# Side-chain changes in a minibinder against an Orientia tsutsugamushi glutaredoxin domain

The binder covered a surface built around the Cys-Pro-Tyr-Cys motif of a glutaredoxin domain-containing protein from Orientia tsutsugamushi. The exposed proline and tyrosine rings of the motif lay beside threonine-bearing loops and a polar, charged helix. All structures and binding effects described here came from calculation rather than experiment.

Target sequence: MKKSELQDEDFMIYDDDNIYIYTKPTCPYCLNAKSLLNQKSVSFKEIDISNNQQLHEKLKQATSQTTVPYIFIYGQFIGGYMQLQDLDNTDKLDELLAHK

Starting binder, 88 residues: SIRERRIIEIIEGMKRLFLKAVNVPDEKDRRQLITHYKQVMKKAKRVYGLVANGDEKAAEELKSLDDDYDDFIQFANGLLAKAARAAQ

The predicted pose of the binder on its target:
């Protein structure tokens, strides 16, 4: 069933109560990002976009990023694995995860 | 057709980049690259069949294949950069 593109998908991007990661099972960086978040003992919601090209197109438009994963922490778009790793390497990820 | 030509370009680009990146020293990185390569190539073959048969899903599947190719490029180039840093 087709949904209005302005409601459900835009809402997920703007949900500031949760951590979301949009993934494909084929992408190694998605596995690495999940592993890093699991090491921080935080809960996150994974959305597999493999069979939802409309959502992937909206993610590209909203973020200017074409590759998975798309990582949102409390409503803030982080980017992909490299950006998440950079935050951790500079001791900023724990601070971000503590701000809910 | 234009779509068939694009898929052939993706296949050739995948092959060239795989050959450059498969010799990186980290074993886990090589396994991930090989697995990812096989998955994208299998999809490319399937999408080629959809295009050749005029399947109604061909356009959407080709766009998805393009996205998978971008993911592979990013990962493979990331491995090459990591290997280059380790060699310094």
């Amino acid at each position: 069933m087709k949904k209005s593109e302005l409601q459900d998908e835009d809402f997920m991007i703007y949900d500031d109560d949760n951590i979301y990661i949009y993934t494909k099972p084929t992408c190694p960086y998605c596995l690495n990002a999940k592993s890093l978040l699991n090491q921080k003992s935080v809960s996150f919601k994974e959305i597999d976009i493999s069979n939802n090209q409309q959502l992937h197109e909206k993610l590209k438009q909203a973020t200017s990023q074409t590759t998975v994963p798309y990582i949102f922490i409390y409503g803030q778009f982080i980017g992909g694995y490299m950006q998440l790793q950079d935050l951790d390497n500079t001791d900023k990820l724990d601070e971000l995860l503590a701000h809910k | 057709s234009i779509r068939e030509r694009r898929i052939i370009e993706i296949i050739e680009g995948m092959k060239r980049l795989f050959l450059k990146a498969v010799n990186v020293p980290d074993e886990k990185d090589r396994r991930q690259l090989i697995t990812h390569y096989k998955q994208v190539m299998k999809k490319a073959k399937r999408v080629y069949g959809l295009v050749a048969n005029g399947d109604e899903k061909a356009a959407e599947e080709l766009k998805s294949l393009d996205d998978d190719y971008d993911d592979f490029i990013q990962f493979a180039n990331g491995l090459l950069a990591k290997a280059a840093r380790a060699a310094q």

The binder's second helix lay against target T26 and P28. Its third ran from target Q53, H56, E57 and K60, past K24, T67 and V68, to P28 and Y29. Each design was made from, and compared with, the best one so far, called the template.

## Design 1: K63R/Q74H

Binder K63 had packed against target Q53 and E57, while binder Q74 had rested on Y29 and T67, hydrogen-bonding to the latter. The paired change outperformed the starting binder in silico and became the template.

H74 gave up the hydrogen bond but extended the packing to target M82, and R63 only grazed Q53. Elsewhere, binder Q32 gained a hydrogen bond to target N32, binder D71 gained a salt bridge to K24, and binder E60 lost touch with Q53. A flat imidazole may suit the tyrosine and methionine surface, although neither change was tested alone.

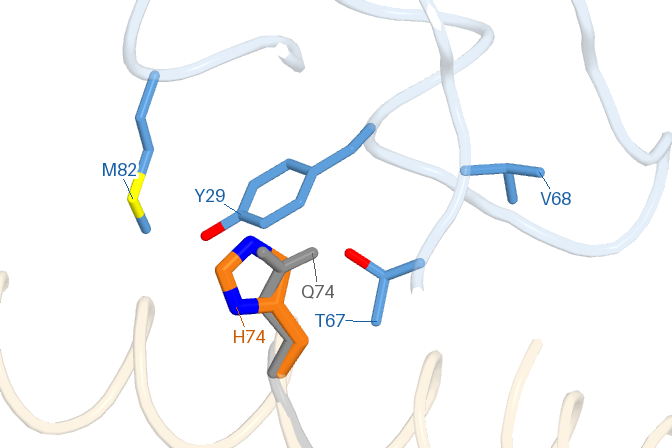
Q74H near target Y29, T67, V68 and M82, with the old side chain gray, the new one orange and target residues blue. Dashes in these pictures mark polar contacts in a single prediction; the text counts only contacts that most of the models share.

## Design 2: F75R

Binder F75 had packed on the rings of target P28 and Y29. Arginine in its place was predicted to be severely damaging, and no reliable binding pose was obtained. The likely cause was the exchange of a hydrophobic ring for a flexible, charged side chain that is costly to bury against these residues.

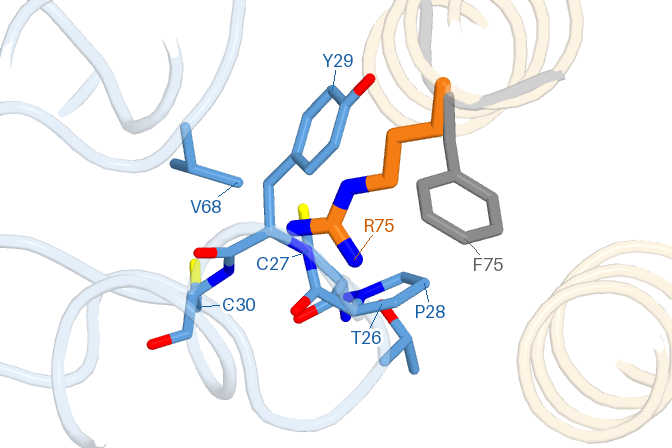
F75R, overlaid on the earlier pose, beside target P28, Y29 and V68.

## Design 3: Q39Y/D71W/H74T/F75W

In the template, binder Q39 touched target T26, and D71 bound K24 and the V68 backbone. H74 lay on Y29, T67 and M82, and F75 on P28 and Y29. Predicted affinity fell steeply with the four changes, and the complex could not be placed with confidence. Added bulk, the lost carboxylate and the shorter side chain at 74 could each have contributed.

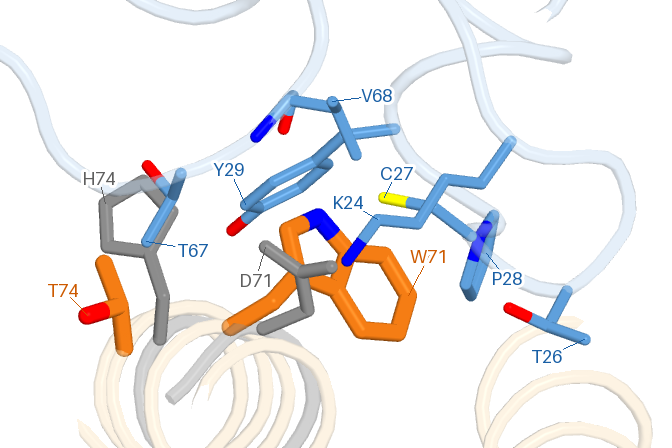
D71W and H74T, superposed on the earlier pose, near target K24, Y29, T67 and V68.

## Design 4: Q32A/E60D/R63Y/D68E

Binder Q32 had packed on target P28 and hydrogen-bonded to N32, and binder D68 had paired with K24. R63 had only brushed Q53, and E60 had no stable contact. This design underperformed badly in silico, leaving its placement uncertain. Alanine could not supply the glutamine's hydrogen bond, and a longer acid at 68 may have been misaligned with the lysine.

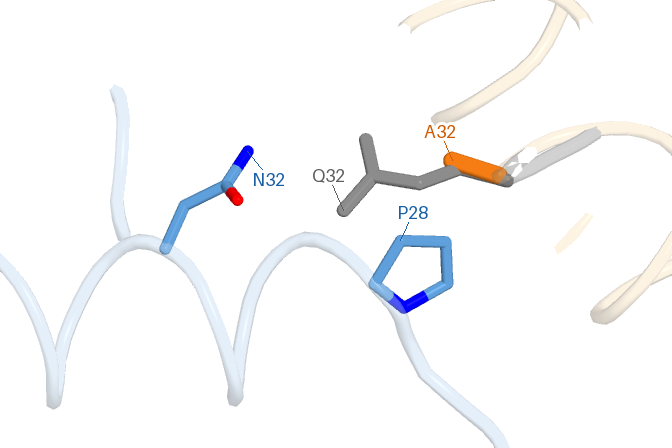
Q32A, laid onto the earlier pose, next to target P28 and N32.

## Design 5: K15E

Binder K15, in the first helix, had made no lasting contact with the target. Reversing its charge was predicted to be advantageous, and the change was carried forward. E15 also stayed clear of the target, so the contacts did not explain the gain. An effect on the binder's own fold or net charge was possible.

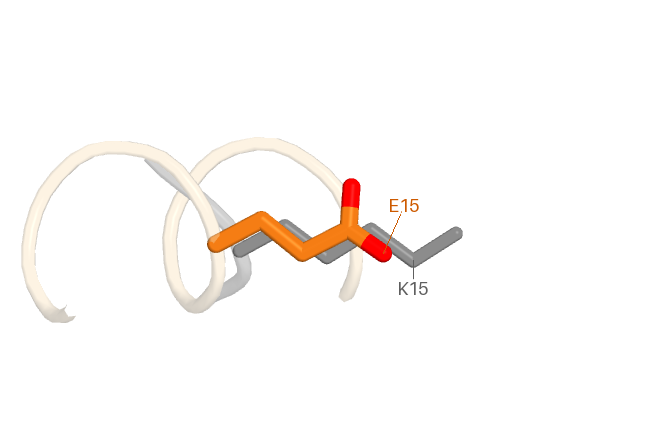
K15E, with no target residue near enough to be drawn.

## Design 6: K28Y/D71K/H74Q/F75L

Binder K28 had grazed target N32, and D71 had engaged K24 and the V68 backbone. H74 and F75 had together covered P28, Y29, T67 and M82. The combination caused a large drop in predicted affinity and yielded no credible pose. Lysine at 71 would have faced another positive charge in target K24, while both rings on Y29 were removed. Glutamine at 74 had been compatible with the starting complex, making it an unlikely sole cause.

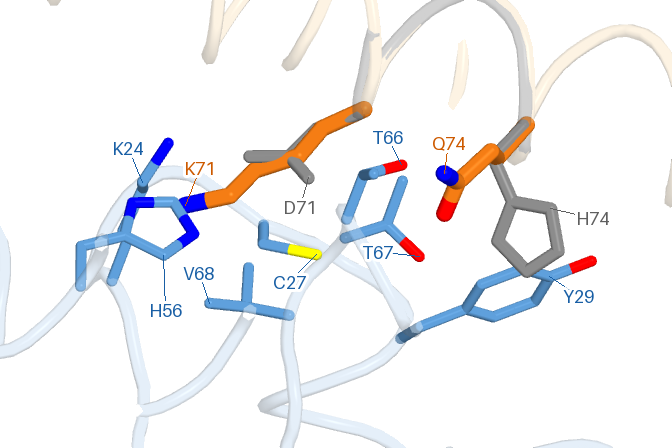
D71K and H74Q, overlaid on the earlier pose, near target K24, Y29, T67 and V68.

## Design 7: D70E/H74N

Binder D70 had lightly touched target T66 and T67, and H74 had packed on Y29, T67 and M82. The pair was predicted to be highly damaging, with no dependable binding geometry. Asparagine may have been too short to cover the same surface, or the longer glutamate may have crowded the threonine loop.

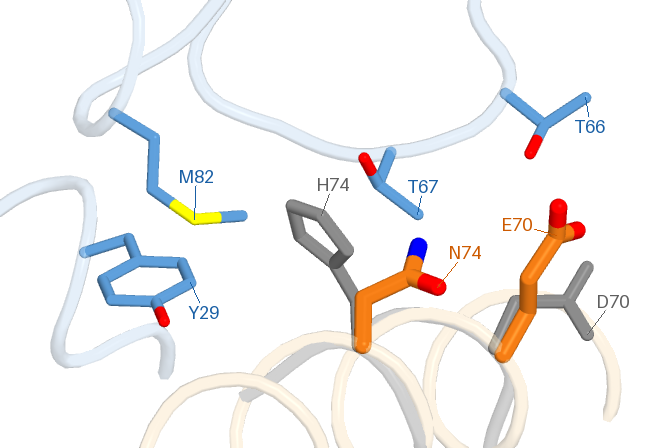
H74N and D70E, superposed on the earlier pose, beside target Y29, T66, T67 and M82.

## Design 8: H36Q

The imidazole of binder H36 had rested on target P28. With glutamine there, the design fell far short of the template in silico. Q36 still packed on P28, so the mere presence of a contact did not account for the result. Proline rings associate favorably with aromatic faces, and a flexible amide was probably a poorer partner.

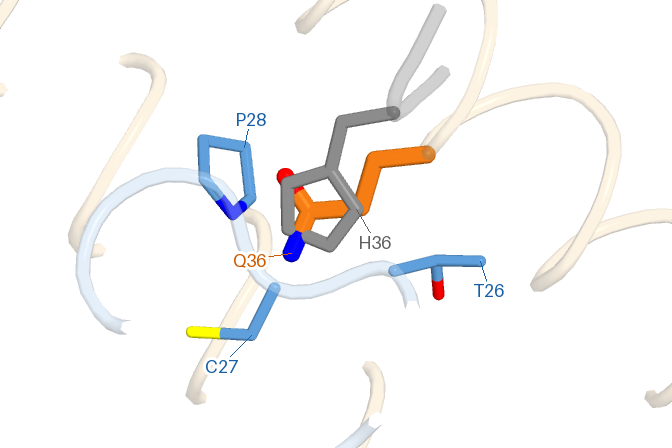
H36Q beside target T26, C27 and P28.

## Design 9: K28M/D68M/D71E/F75Q

Binder D68 and D71 had both formed salt bridges with target K24, and D71 had also bound the V68 backbone. F75 had covered P28 and Y29, while binder K28 had just reached N32. Predicted affinity fell sharply, and no trustworthy complex emerged. One acid was removed, the other lengthened and a hydrophobic ring made polar, any of which could have mattered.

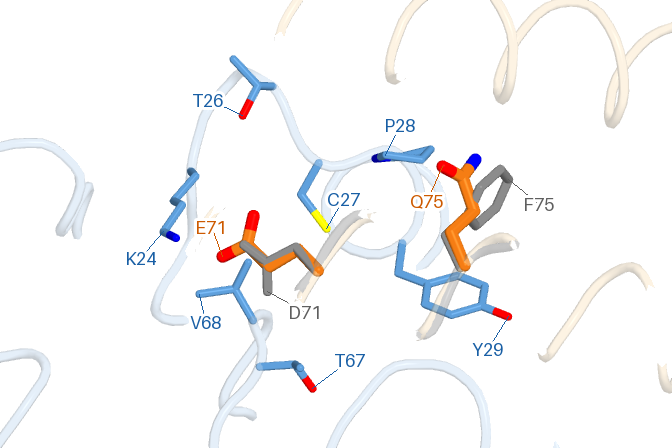
D71E and F75Q, laid onto the earlier pose, near target K24, P28, Y29 and V68.

## Design 10: I11K/L80A

Neither binder I11, in the first helix, nor L80, in the third, had touched the target consistently. Changing both was predicted to be very damaging, and the binder's position became uncertain. Interface contacts offered no explanation. These hydrophobic residues may have helped to hold the binder's helices together.

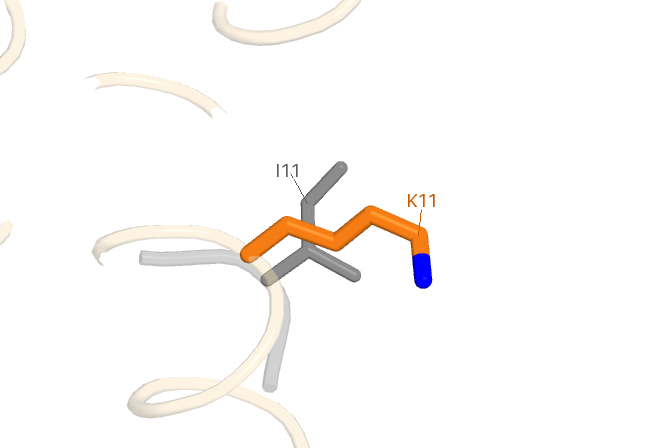
I11K, with no target residue within drawing range.

## Design 11: R63K/D71Q

Binder R63 had made marginal contact with target Q53 and E57, and D71 had bridged K24 and the V68 backbone. The design underperformed by a wide margin in silico and lacked a convincing pose. Because lysine at 63 had been present in the starting complex, D71Q was the likelier cause. Glutamine can hydrogen-bond, but it is longer than aspartate and cannot form a salt bridge.

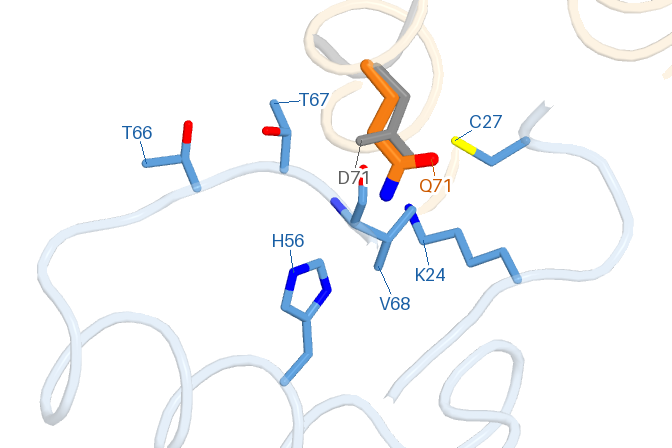
D71Q, overlaid on the earlier pose, near target K24, T67 and V68.

## Design 12: D67H/L79W

Binder D67 had hydrogen-bonded to target Q53, packed on H56 and paired with K60, while lying near the like-charged E57. Binder L79 had skimmed Y29. A steep fall in predicted affinity followed, with no well-defined complex. Losing the salt bridge may have outweighed any relief from E57, and tryptophan may have been too large beside Y29.

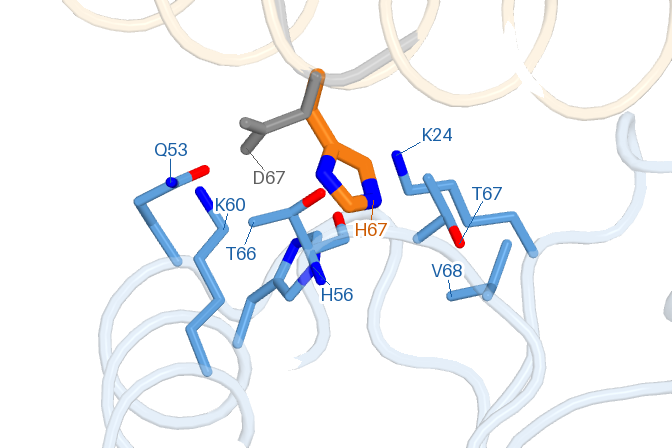
D67H, superposed on the earlier pose, near target Q53, H56 and K60.

## Design 13: D70G/D71E

Binder D70 had sat at the edge of target T66 and T67, and D71 had bound K24 and the V68 backbone. The changes were predicted to be strongly damaging, and no pose could be assigned reliably. Glutamate kept the charge, but its extra methylene may have spoiled the backbone hydrogen bond. Glycine could also have destabilized the binder's third helix.

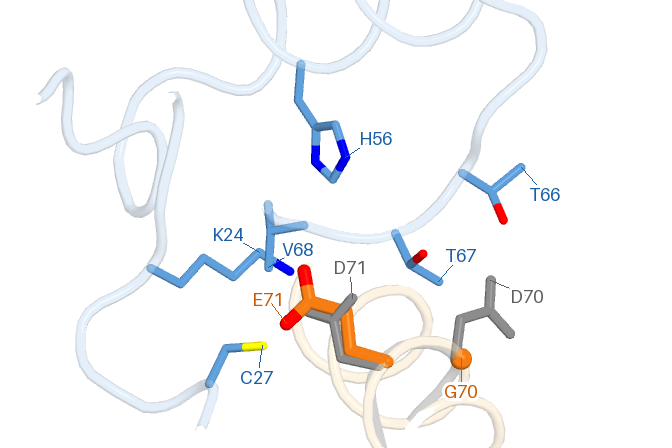
D71E and D70G, laid onto the earlier pose, beside target K24, T66, T67 and V68.

## Design 14: Q32Y/D67E

Binder Q32 had contacted target P28 and N32, and D67 had lain among Q53, H56, E57 and K60. In silico, this variant greatly underperformed the template and gave no secure placement. Tyrosine may not have fitted the space beside P28, and a longer acid at 67 may have shifted its charge from target K60 toward E57.

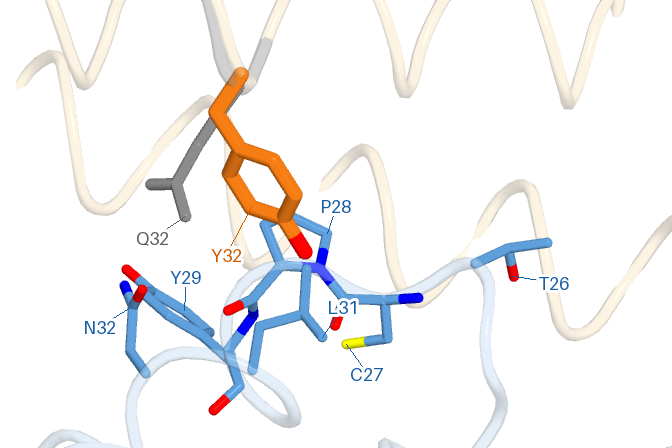
Q32Y, overlaid on the earlier pose, near target P28, L31 and N32.

## Design 15: Q32M/D67Y/D68E/D71N

Binder Q32 had hydrogen-bonded to target N32, D67 had paired with target K60, and D68 and D71 had shared K24. Predicted affinity dropped markedly, and the binding mode was unresolved. Two of the three acids were neutralized and the third lengthened, which probably dismantled much of the polar network, though individual effects could not be separated.

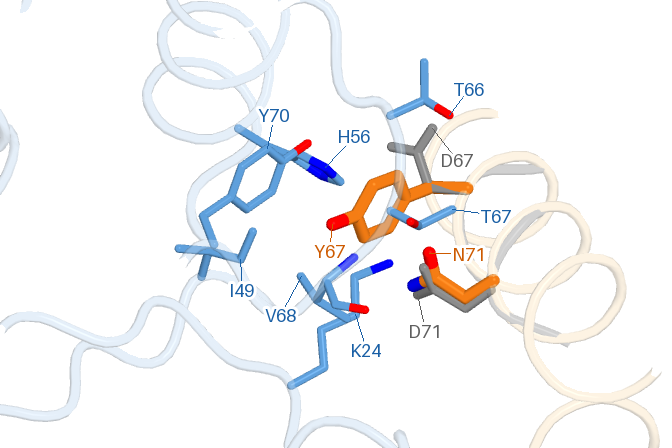
D67Y and D71N, superposed on the earlier pose, near target K24, H56, T67 and V68.

## Design 16: M14L/H36F

Binder M14 had no persistent target contact, and H36 had packed on P28. Predicted affinity rose, and this design became the template.

F36 packed on target T26 and C27 as well as P28, while L14 remained off the interface. Binder D67 also gained a hydrogen bond to H56, and D71 gained packing on T67. A larger, nonpolar ring plausibly covered the motif better, which would fit the poor result with glutamine at 36. A contribution from M14L could not be excluded.

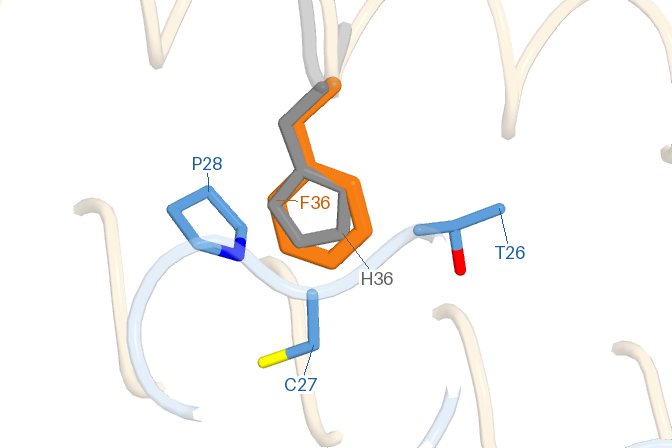
H36F against target T26, C27 and P28.

## Design 17: I2P/I7V/L19G/E60K

Binder I2, I7 and L19, in the first helix, and E60, in the third, had all lacked regular contact with the target. Together the changes were predicted to be advantageous, and all four were kept. The new residues formed no steady contacts either, leaving the gain unexplained. Removing an acid from the side facing target E57 may have helped, but this was not isolated.

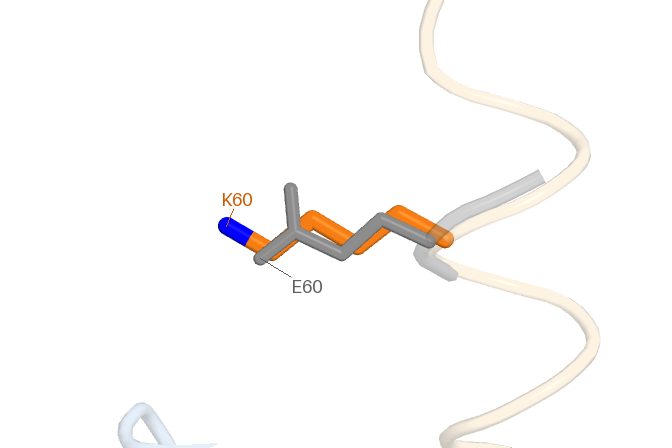
E60K, with no target residue close enough to appear.

## Design 18: R63H/D68N

Binder R63 had only grazed target Q53, and D68 had formed a salt bridge with K24. The pair underperformed in silico and was not retained. H63 packed on Q53 and hydrogen-bonded to E57, whereas N68 made only faint contact with K24 and T26. The lost salt bridge was probably worth more than the new contacts at 63.

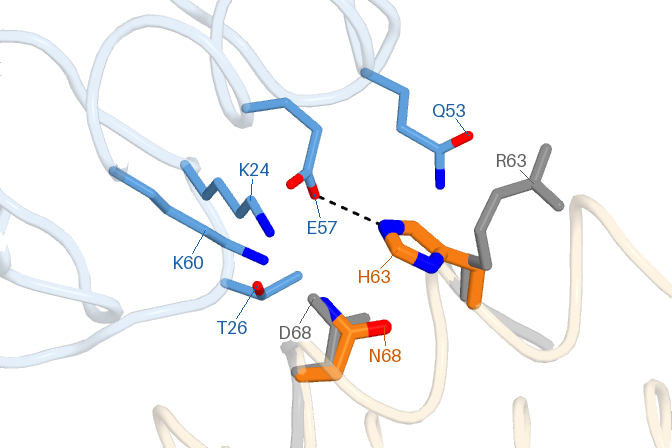
R63H and D68N near target K24, T26, Q53, E57 and K60.

## Design 19: D68R/D71V

Binder D68 and D71 had both paired with target K24, and D71 had also packed on T67 and hydrogen-bonded to the V68 backbone. Replacing them was predicted to be severely damaging, and no reliable pose remained. Arginine would be expected to repel K24, while valine could provide neither a charge nor a side-chain hydrogen bond.

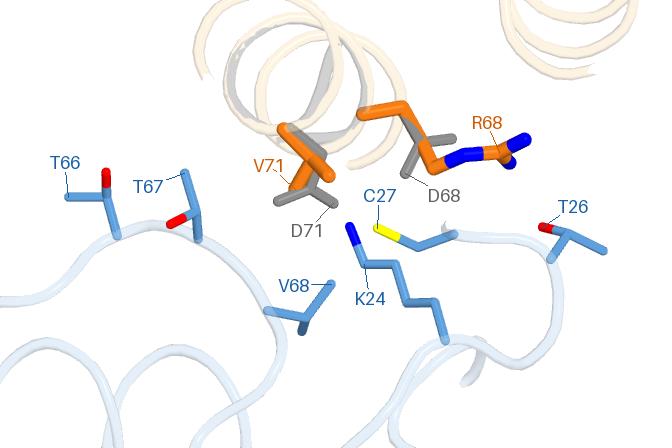
D71V and D68R, laid onto the earlier pose, near target K24, T67 and V68.

## The final binder and the target's preferences

Design 17 was the best overall. It carried I2P/I7V/M14L/K15E/L19G/H36F/E60K/K63R/Q74H, far outperformed the starting binder in silico and had a confidently predicted interface.

Final sequence: SPRERRVIEIIEGLERLFGKAVNVPDEKDRRQLITFYKQVMKKAKRVYGLVANGDEKAAKELRSLDDDYDDFIHFANGLLAKAARAAQ

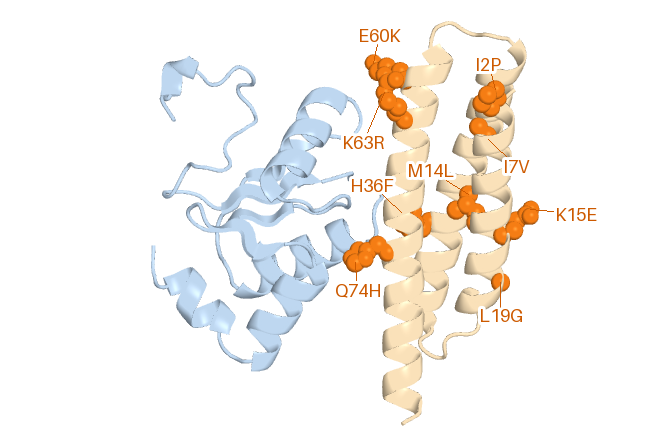
The final complex, with the target pale blue, the binder pale orange and side chains that differ from the start as orange spheres.

The predictions favored rings over the target's Cys-Pro-Tyr-Cys motif: binder F36 on C27 and P28, F75 on P28 and Y29, and H74 on Y29, T67 and M82. Alongside them, binder Q32 packed on P28 and hydrogen-bonded to target N32, and Q39 rested on T26. The clearest evidence came from the single changes H36Q and F75R, which argued against flexible polar or charged replacements for those rings.

The predictions also favored short acids along the third helix. Binder D67 paired with target K60 and packed on H56, despite the nearby E57. D68 and D71 shared K24, and D71 also touched T67 and hydrogen-bonded to the V68 backbone. Every design that altered one of these aspartates fared worse, even with glutamate, although each also carried other changes.

Positions away from the interface allowed some computed gains, but replacing the hydrophobic I11 and L80 together was disfavored. On this evidence, the predictions favored a binder that keeps rings at 36, 74 and 75 and aspartates at 67, 68 and 71, and that avoids neutral, longer or positively charged side chains opposite the target's two lysines.